The surface of DNA primase that this nanobody covered was a set of short strands and connecting loops, with an exposed phenylalanine, a glycine-rich stretch of backbone and several charged side chains. All structures and outcomes here were computed, and none was measured.

Target: MKRRRINFERVASAALAAAPSIVSRWLPDGRREGVEWVARNPKRGDRRHGSLKINLSTGKWADFATGDGGRDLVALAAFLFDLKQPEAAEKVAGMLGVMAYDD

Starting nanobody: EVQLVESGGGLVQPGGSLTLSCAASGFTFSDNWMAWYRQAPGKKRELVAYIDDDGDTDYMDSVKGRFTISRDNAKNSVYLQMNSLRAEDTAVYYCAKLDMSGGSFTESTIDYWGQGTLVTVSS

A model of the two together, with the target as the first chain:
Amino acid sequence: MKRRRINFERVASAALAAAPSIVSRWLPDGRREGVEWVARNPKRGDRRHGSLKINLSTGKWADFATGDGGRDLVALAAFLFDLKQPEAAEKVAGMLGVMAYDD
Amino acid sequence: EVQLVESGGGLVQPGGSLTLSCAASGFTFSDNWMAWYRQAPGKKRELVAYIDDDGDTDYMDSVKGRFTISRDNAKNSVYLQMNSLRAEDTAVYYCAKLDMSGGSFTESTIDYWGQGTLVTVSS
């Protein structure tokens, strides 16, 4: 059976609809500041707080101190859990109960 | 071949303004996220602002409300309007094309850096 194309947009949209609960689960040391979740970047070895920011309305995120960022919560999962983008989409889809693949 | 040419830097007093420009070529400009990074003497390079292909933006905290990133897809150009400049804004400013093929970008995966444009904020 051939692997079909992953619908990244569908998975990312489903994740965004649940963004506050997902992001607070993934980054429990963070806090909400307006439309953003502000957290320590777990990929950094320092103790500075608040360098990683996730926009809960768009799903875009960045760490301006390291110069990293991403398009959506699927990319955030890939970043946080050291996954390739397709694997992250599959795991996020499974967590949300949505179909990762077209057809 | 990707080319990014920054311009518009100079010497300015605190509280002053500058507009930086970045002329881009060698790629489909309108499909790409663009960013400004800066590097102060003795410091590591940091992300200042980005603008995605739909025109959405975000900024580092210390420049929010003072800096505005924008793009002109007809001119293949990115701009950084810098107002209310402070001494800590002194740096070489670089524009960058962000590779979003994996859904995210990192500074280490940026494959082209121009010479940048120096901004000096000094009384």

Numbering runs sequentially along each chain, without an antibody scheme. The binder's framework and CDR2 surrounded target Phe64, while CDR3 followed target Gly67 to Arg71. Each variant was made from the best binder so far, the reference, and compared with it.

## Variant 1: W33Y+Y59F

In CDR1, Trp33 lay against target Lys60 and Arg71; in CDR2, Tyr59 grazed target Phe64. Against the starting reference, this variant lost heavily on predicted affinity. Phe59 remained peripheral, but Tyr33 only brushed Arg71, suggesting that the smaller ring could not span both long side chains.

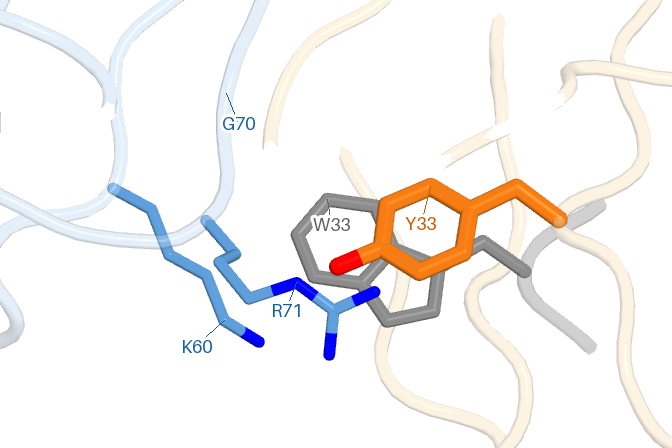
W33Y beside target Lys60, Gly70 and Arg71, with the old side chain gray, the new orange and the target blue. Here and below, any dashes link polar atoms that lie close in one sampled model; the description keeps to bonds found in a majority of the models.

## Variant 2: D99E+M100F

In CDR3, Asp99 had no stable partner, and Met100 rested on target Gly70 and Arg71. Predicted engagement intensified, and this became the reference. Glu99 stayed unengaged, while Phe100 met Arg71, plausibly because aromatic rings suit arginine's flat, charged end. CDR2 also gained contacts: Tyr50 with target Ala62, and Asp58 and the Tyr59 backbone with target Lys53.

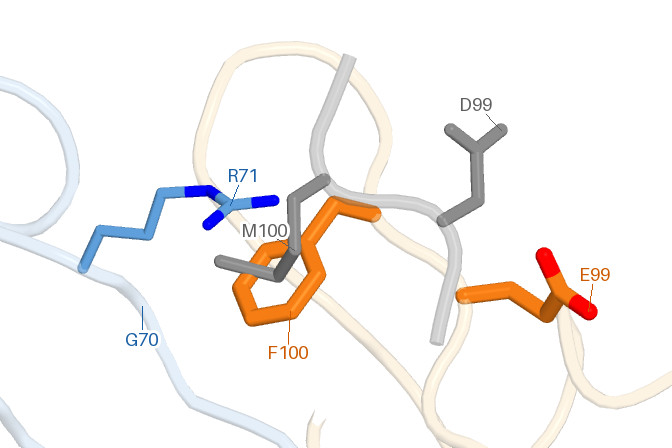
D99E+M100F with target Gly70 and Arg71.

## Variant 3: D56A+G102S

CDR2's Asp56 formed a salt bridge with target Lys60, and CDR3's Gly102 skimmed target Gln85. With these changes, the modelled hold loosened. Ala56 had no lasting contact, and Ser102 only grazed target Ala75 and Gln85, probably too little to repay the lost charge pair.

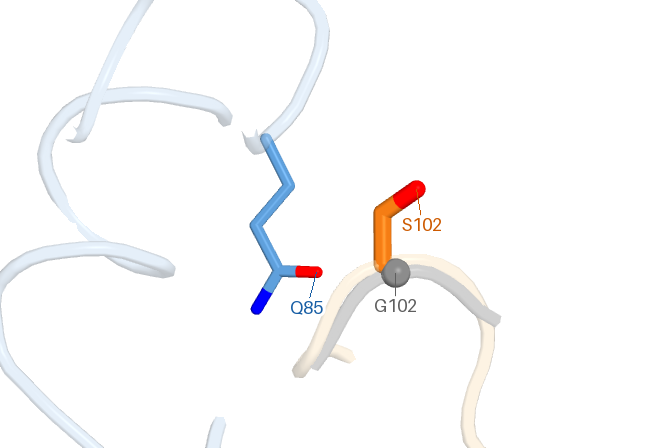
G102S with target Gln85.

## Variant 4: G103H+S104V

In CDR3, Gly103 bonded backbone to backbone with target Arg71, while Ser104 lightly touched target Trp61, Gly69, Gly70 and Ala75. Afterwards, the binder was predicted to bind more weakly. His103 kept that bond and reached target Asp72 and Gln85, and Val104 settled against Trp61 and Ala75. These added contacts did not explain the loss.

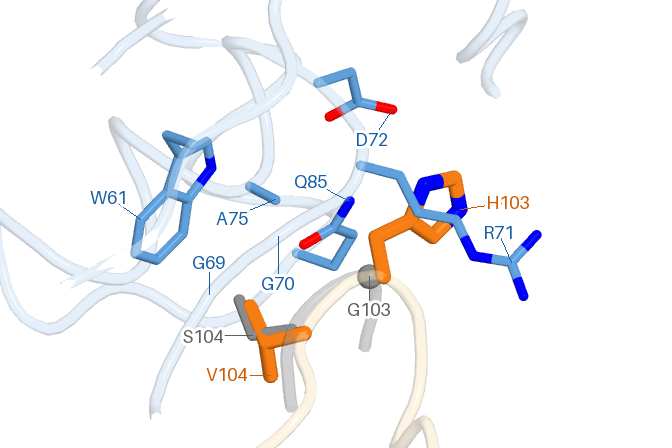
G103H+S104V with target Trp61, Arg71, Asp72, Ala75 and Gln85.

## Variant 5: F100G+E107F

Binder Phe100 leaned on target Arg71, and CDR3's Glu107 skirted target Thr66 to Asp68. The variant fell far behind the reference on computed affinity. Both new residues made only glancing contact, and CDR2's recent gains disappeared. Removing the ring from Arg71 may have contributed.

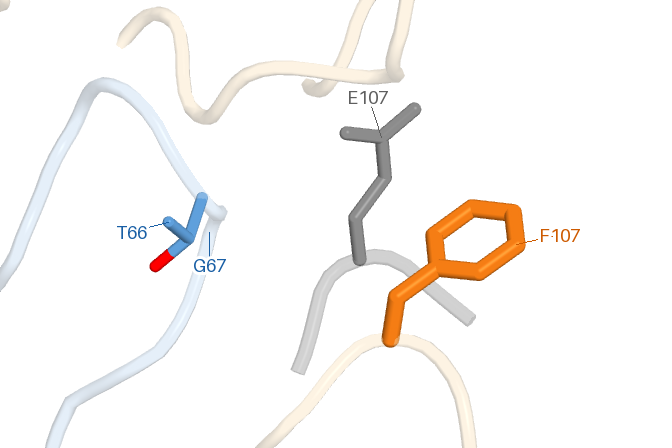
E107F with target Thr66 and Gly67.

## Variant 6: F105W+E107H

CDR3's Phe105 lay along target Gly67 to Gly69, sharing a backbone hydrogen bond with Gly69; binder Glu107 was scarcely involved. Engagement was predicted to strengthen, giving a new reference. Trp105 kept that bond, reached target Ala62 and Gly70, and hydrogen-bonded to the Gly67 backbone. His107 bonded to target Asp68 and the Thr66 backbone. Both side chains can donate hydrogen bonds, which probably suited this exposed backbone.

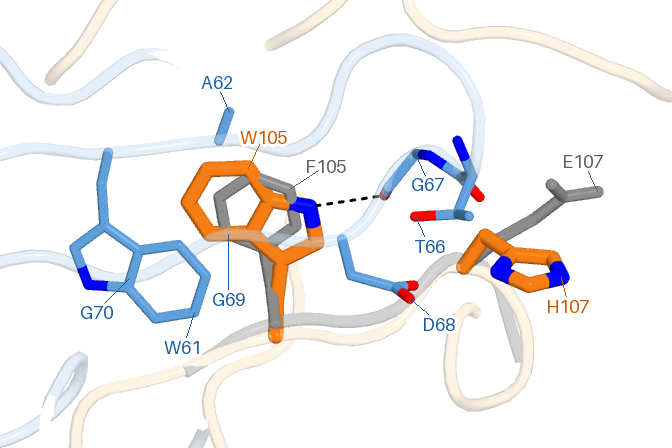
F105W+E107H with target Trp61, Ala62 and Thr66 to Gly70.

## Variant 7: F100Y+W105Y

Binder Phe100 contacted target Arg71, and binder Trp105 covered the glycine-rich strand. With tyrosine at both positions, the predicted hold loosened drastically. No reliable pose emerged, so contacts could not explain why.

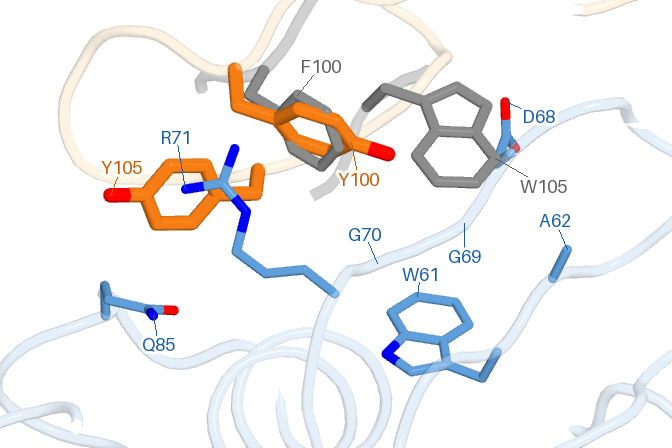
F100Y+W105Y laid onto the reference pose, with target Trp61, Ala62, Asp68 to Arg71 and Gln85.

## Variant 8: G103W+W105Y

Binder Gly103 and Trp105 hydrogen-bonded to the target backbone at Arg71 and Gly67, respectively. Following these changes, modelled binding was much weaker. Trp103 added contacts with target Phe8, Asp72 and Gln85, but Tyr105 lost the Gly67 bond and the contact with target Ala62. Tyrosine seemed a poor substitute for the indole, though neither change was tested alone.

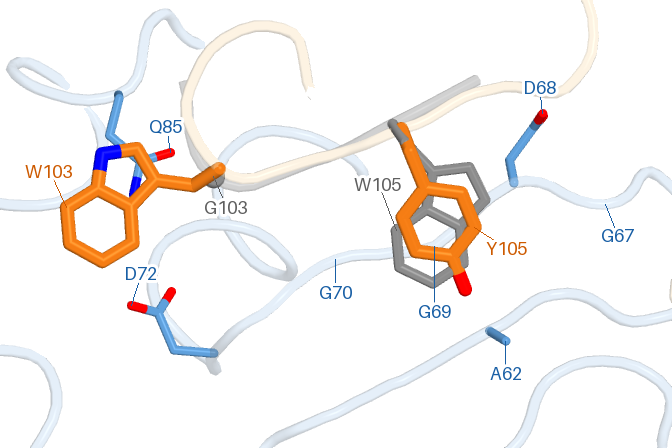
G103W+W105Y with target Ala62, Gly67 to Gly70, Asp72 and Gln85.

## Variant 9: G103L+S104H

Binder Gly103 paired with the backbone of target Arg71, and binder Ser104 sat against target Trp61. This variant lost badly on predicted affinity. Leu103 added target Ala75 and Gln85, and His104 kept Trp61, but binder His107 lost its bonds to target Asp68. Extra bulk may have disturbed the loop farther along.

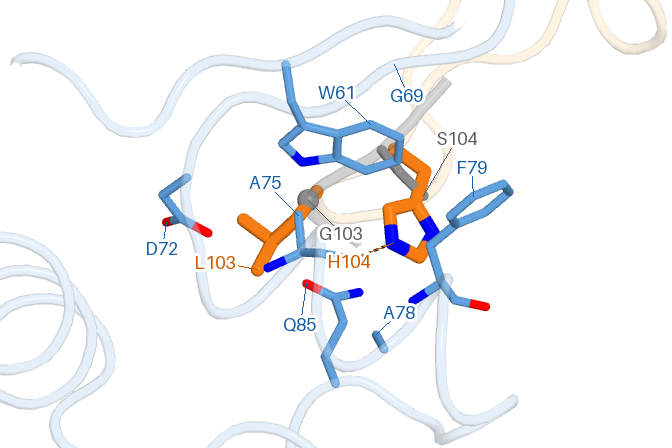
G103L+S104H with target Trp61, Asp72, Ala75 and Gln85.

## Variant 10: T106A+H107Q

CDR3's Thr106 rested on target Asp68, while its neighbour His107 bonded to target Thr66 and Asp68. Computed engagement intensified, and both changes were carried forward. Ala106 made only light contact. Gln107 retained the Thr66 bond and its own backbone bond to Asp68, but lacked histidine's side-chain bond there. The sparser contacts left the gain unexplained.

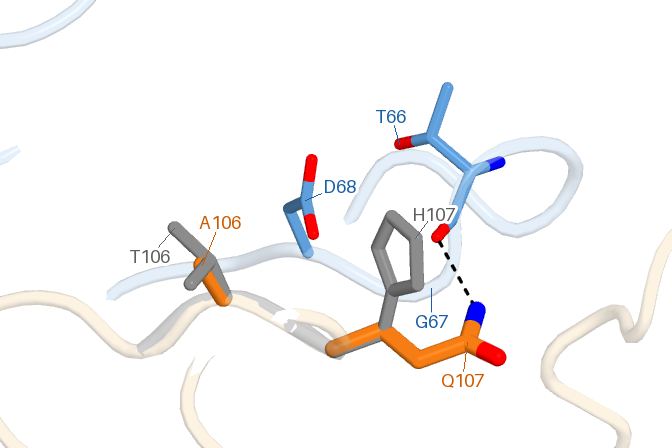
T106A+H107Q with target Thr66, Gly67 and Asp68.

## Variant 11: W33V+D58L

Binder Trp33 spanned target Lys60 and Arg71; binder Asp58 paired with target Lys53 and touched Phe64, close to the target's like-charged Glu36. With both replaced, the predicted hold slackened greatly. Val33 scarcely reached Arg71. Leu58 nestled against target Trp61, Ala62 and Phe64, but framework Leu47 lost its backbone bond to Phe64. The new hydrophobic packing apparently could not cover these losses.

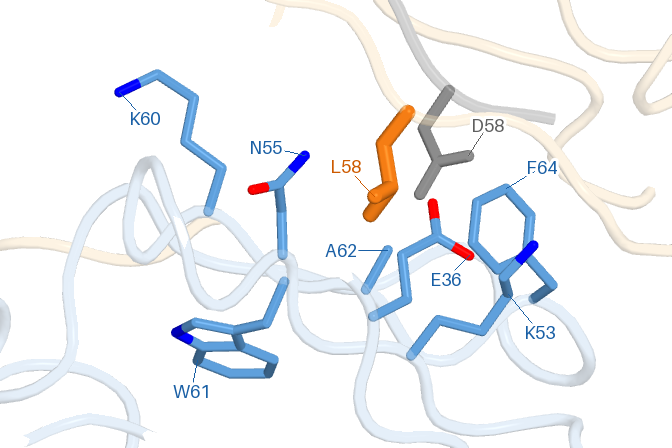
D58L with target Glu36, Lys53, Trp61, Ala62 and Phe64.

## Variant 12: F100A+Q107Y

Binder Phe100 covered target Arg71, and binder Gln107 bonded to the backbone of target Thr66. The resulting binder was expected to bind far more weakly. Ala100 hardly met Arg71, Tyr107 lacked the Thr66 bond, and binder Asp58 and Tyr59 released target Lys53. Any of these losses could have mattered.

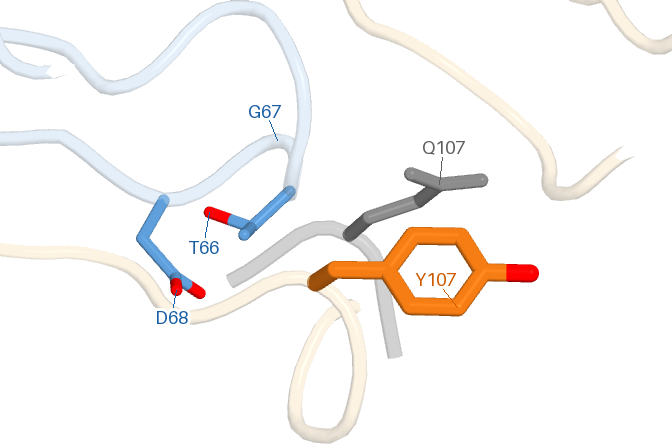
Q107Y with target Thr66, Gly67 and Asp68.

## Variant 13: D58K+Q107Y

Binder Asp58 lay near both Lys53 and Glu36 of the target, while binder Gln107 held target Thr66. Against the reference, predicted affinity dropped steeply. Lys58 formed a salt bridge with Glu36 in place of the one to Lys53, and Tyr107 again missed Thr66. Any benefit from relieving the repulsion appeared to be outweighed.

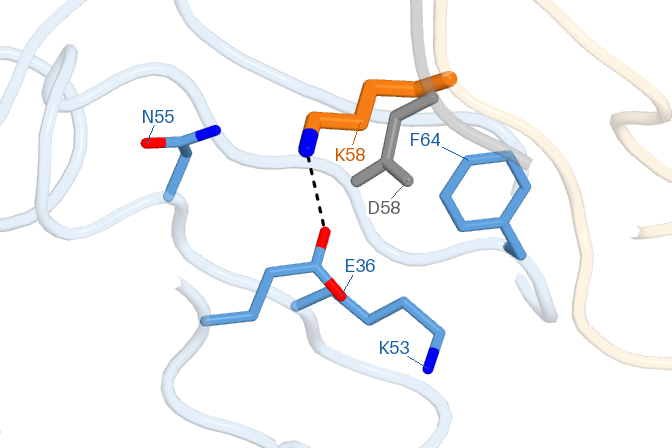
D58K with target Glu36, Lys53, Asn55 and Phe64.

## Variant 14: D58P+G102R

Binder Asp58 bridged to target Lys53, and the backbone of binder Gly102 now bonded to target Arg71. Modelled engagement faded sharply. The pose shifted, leaving Pro58 without a partner and Arg102 against target Gln85. Proline may have distorted CDR2, or arginine may have displaced CDR3.

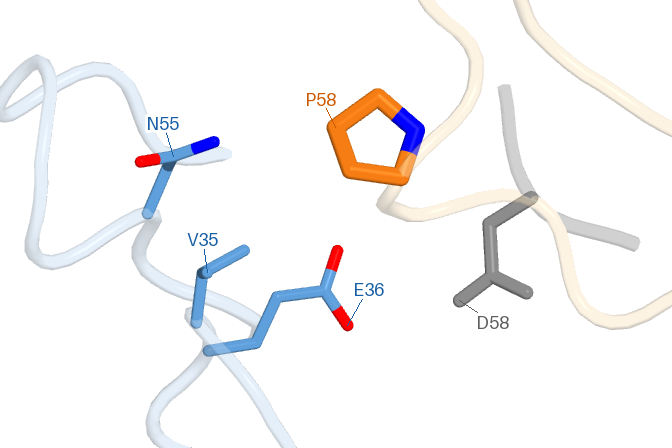
D58P with target Val35, Glu36 and Asn55, the old binder laid onto the new pose.

## Variant 15: W33M+D58N

Binder Trp33 touched target Lys60 and Arg71, and binder Asp58 offered its charge to target Lys53. With this pair present, the computed hold loosened. Met33 kept only Lys60, which lost its salt bridge to binder Asp56. Asn58 stayed on target Phe64 and hydrogen-bonded to target Glu36, probably only partial compensation.

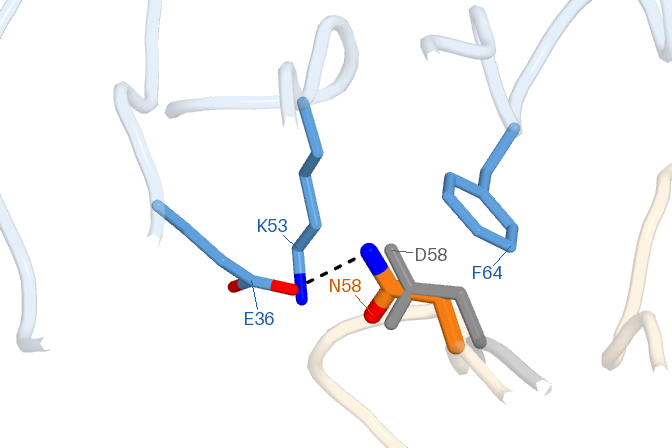
D58N with target Glu36, Lys53 and Phe64.

## Variant 16: G103R+W105L

Binder Gly103 met target Arg71 through its backbone, and binder Trp105 spread over target Ala62 and Asp68 to Gly70. Following the changes, predicted binding was far weaker. Arg103 gained salt bridges to target Glu9 and Asp72, but Leu105 touched only Gly69, and framework Tyr37 let go of target Gly67. The new charge pairs seemingly could not offset uncovering the strand.

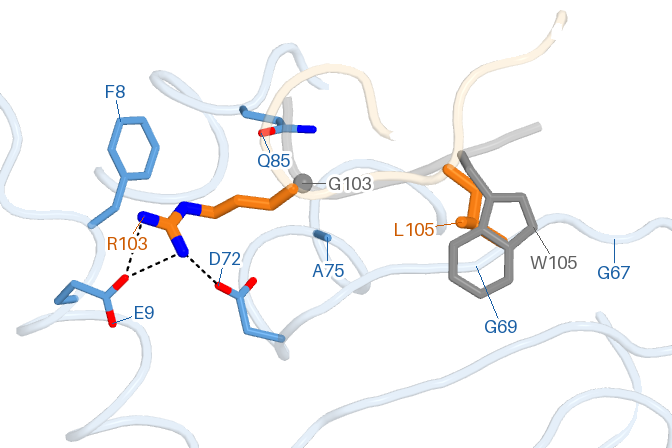
G103R+W105L with target Glu9, Gly67, Gly69 and Asp72.

## Variant 17: D52S+F100M

CDR2's Asp52 formed a salt bridge with target Lys60, and binder Phe100 lay on target Arg71. The variant roughly tied on predicted affinity, so the reference stayed. Met100 only brushed Arg71. Ser52 still touched Lys60, and binder Asp54 took over the salt bridge, which may have cushioned the changes.

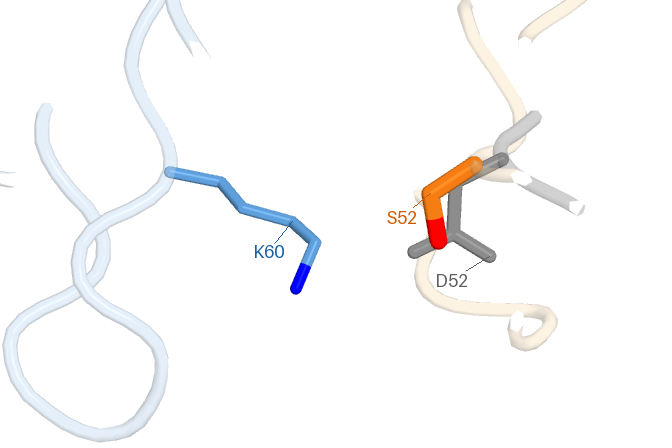
D52S with target Lys60.

## The final design and what the target favored

The best design was variant 10, carrying D99E+M100F+F105W+T106A+E107Q. It was predicted to bind far better than the start, with a confidently modelled interface.

Final nanobody: EVQLVESGGGLVQPGGSLTLSCAASGFTFSDNWMAWYRQAPGKKRELVAYIDDDGDTDYMDSVKGRFTISRDNAKNSVYLQMNSLRAEDTAVYYCAKLEFSGGSWAQSTIDYWGQGTLVTVSS

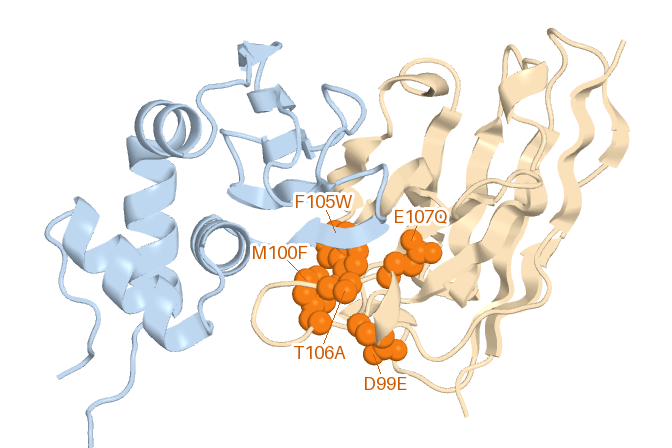
The final complex, with the target pale blue, the binder pale orange and side chains that differ from the start as orange spheres.

Because changes came in pairs, preferences at single positions remain inferences. The predictions favored a binder with tryptophan at 105, broad enough to cover the target's glycine-rich strand and able to bond to its backbone, and glutamine or histidine at 107 to reach target Thr66, best as Gln107 beside Ala106. They also favored binder Trp33 across target Lys60 and Arg71, and a substantial side chain at 100, with phenylalanine retained and methionine tolerated. Around target Phe64, which binder Leu47, Tyr50 and Met60 enclosed, they favored an acidic CDR2, with Asp58 facing target Lys53 and further aspartates facing Lys60.

Variants fared worse in the predictions when they shrank binder Trp33 or Trp105, cut position 100 to glycine or alanine, put phenylalanine or tyrosine at 107, replaced Asp56 or Asp58, or added side chains at Gly102 or Gly103, even where new contacts appeared.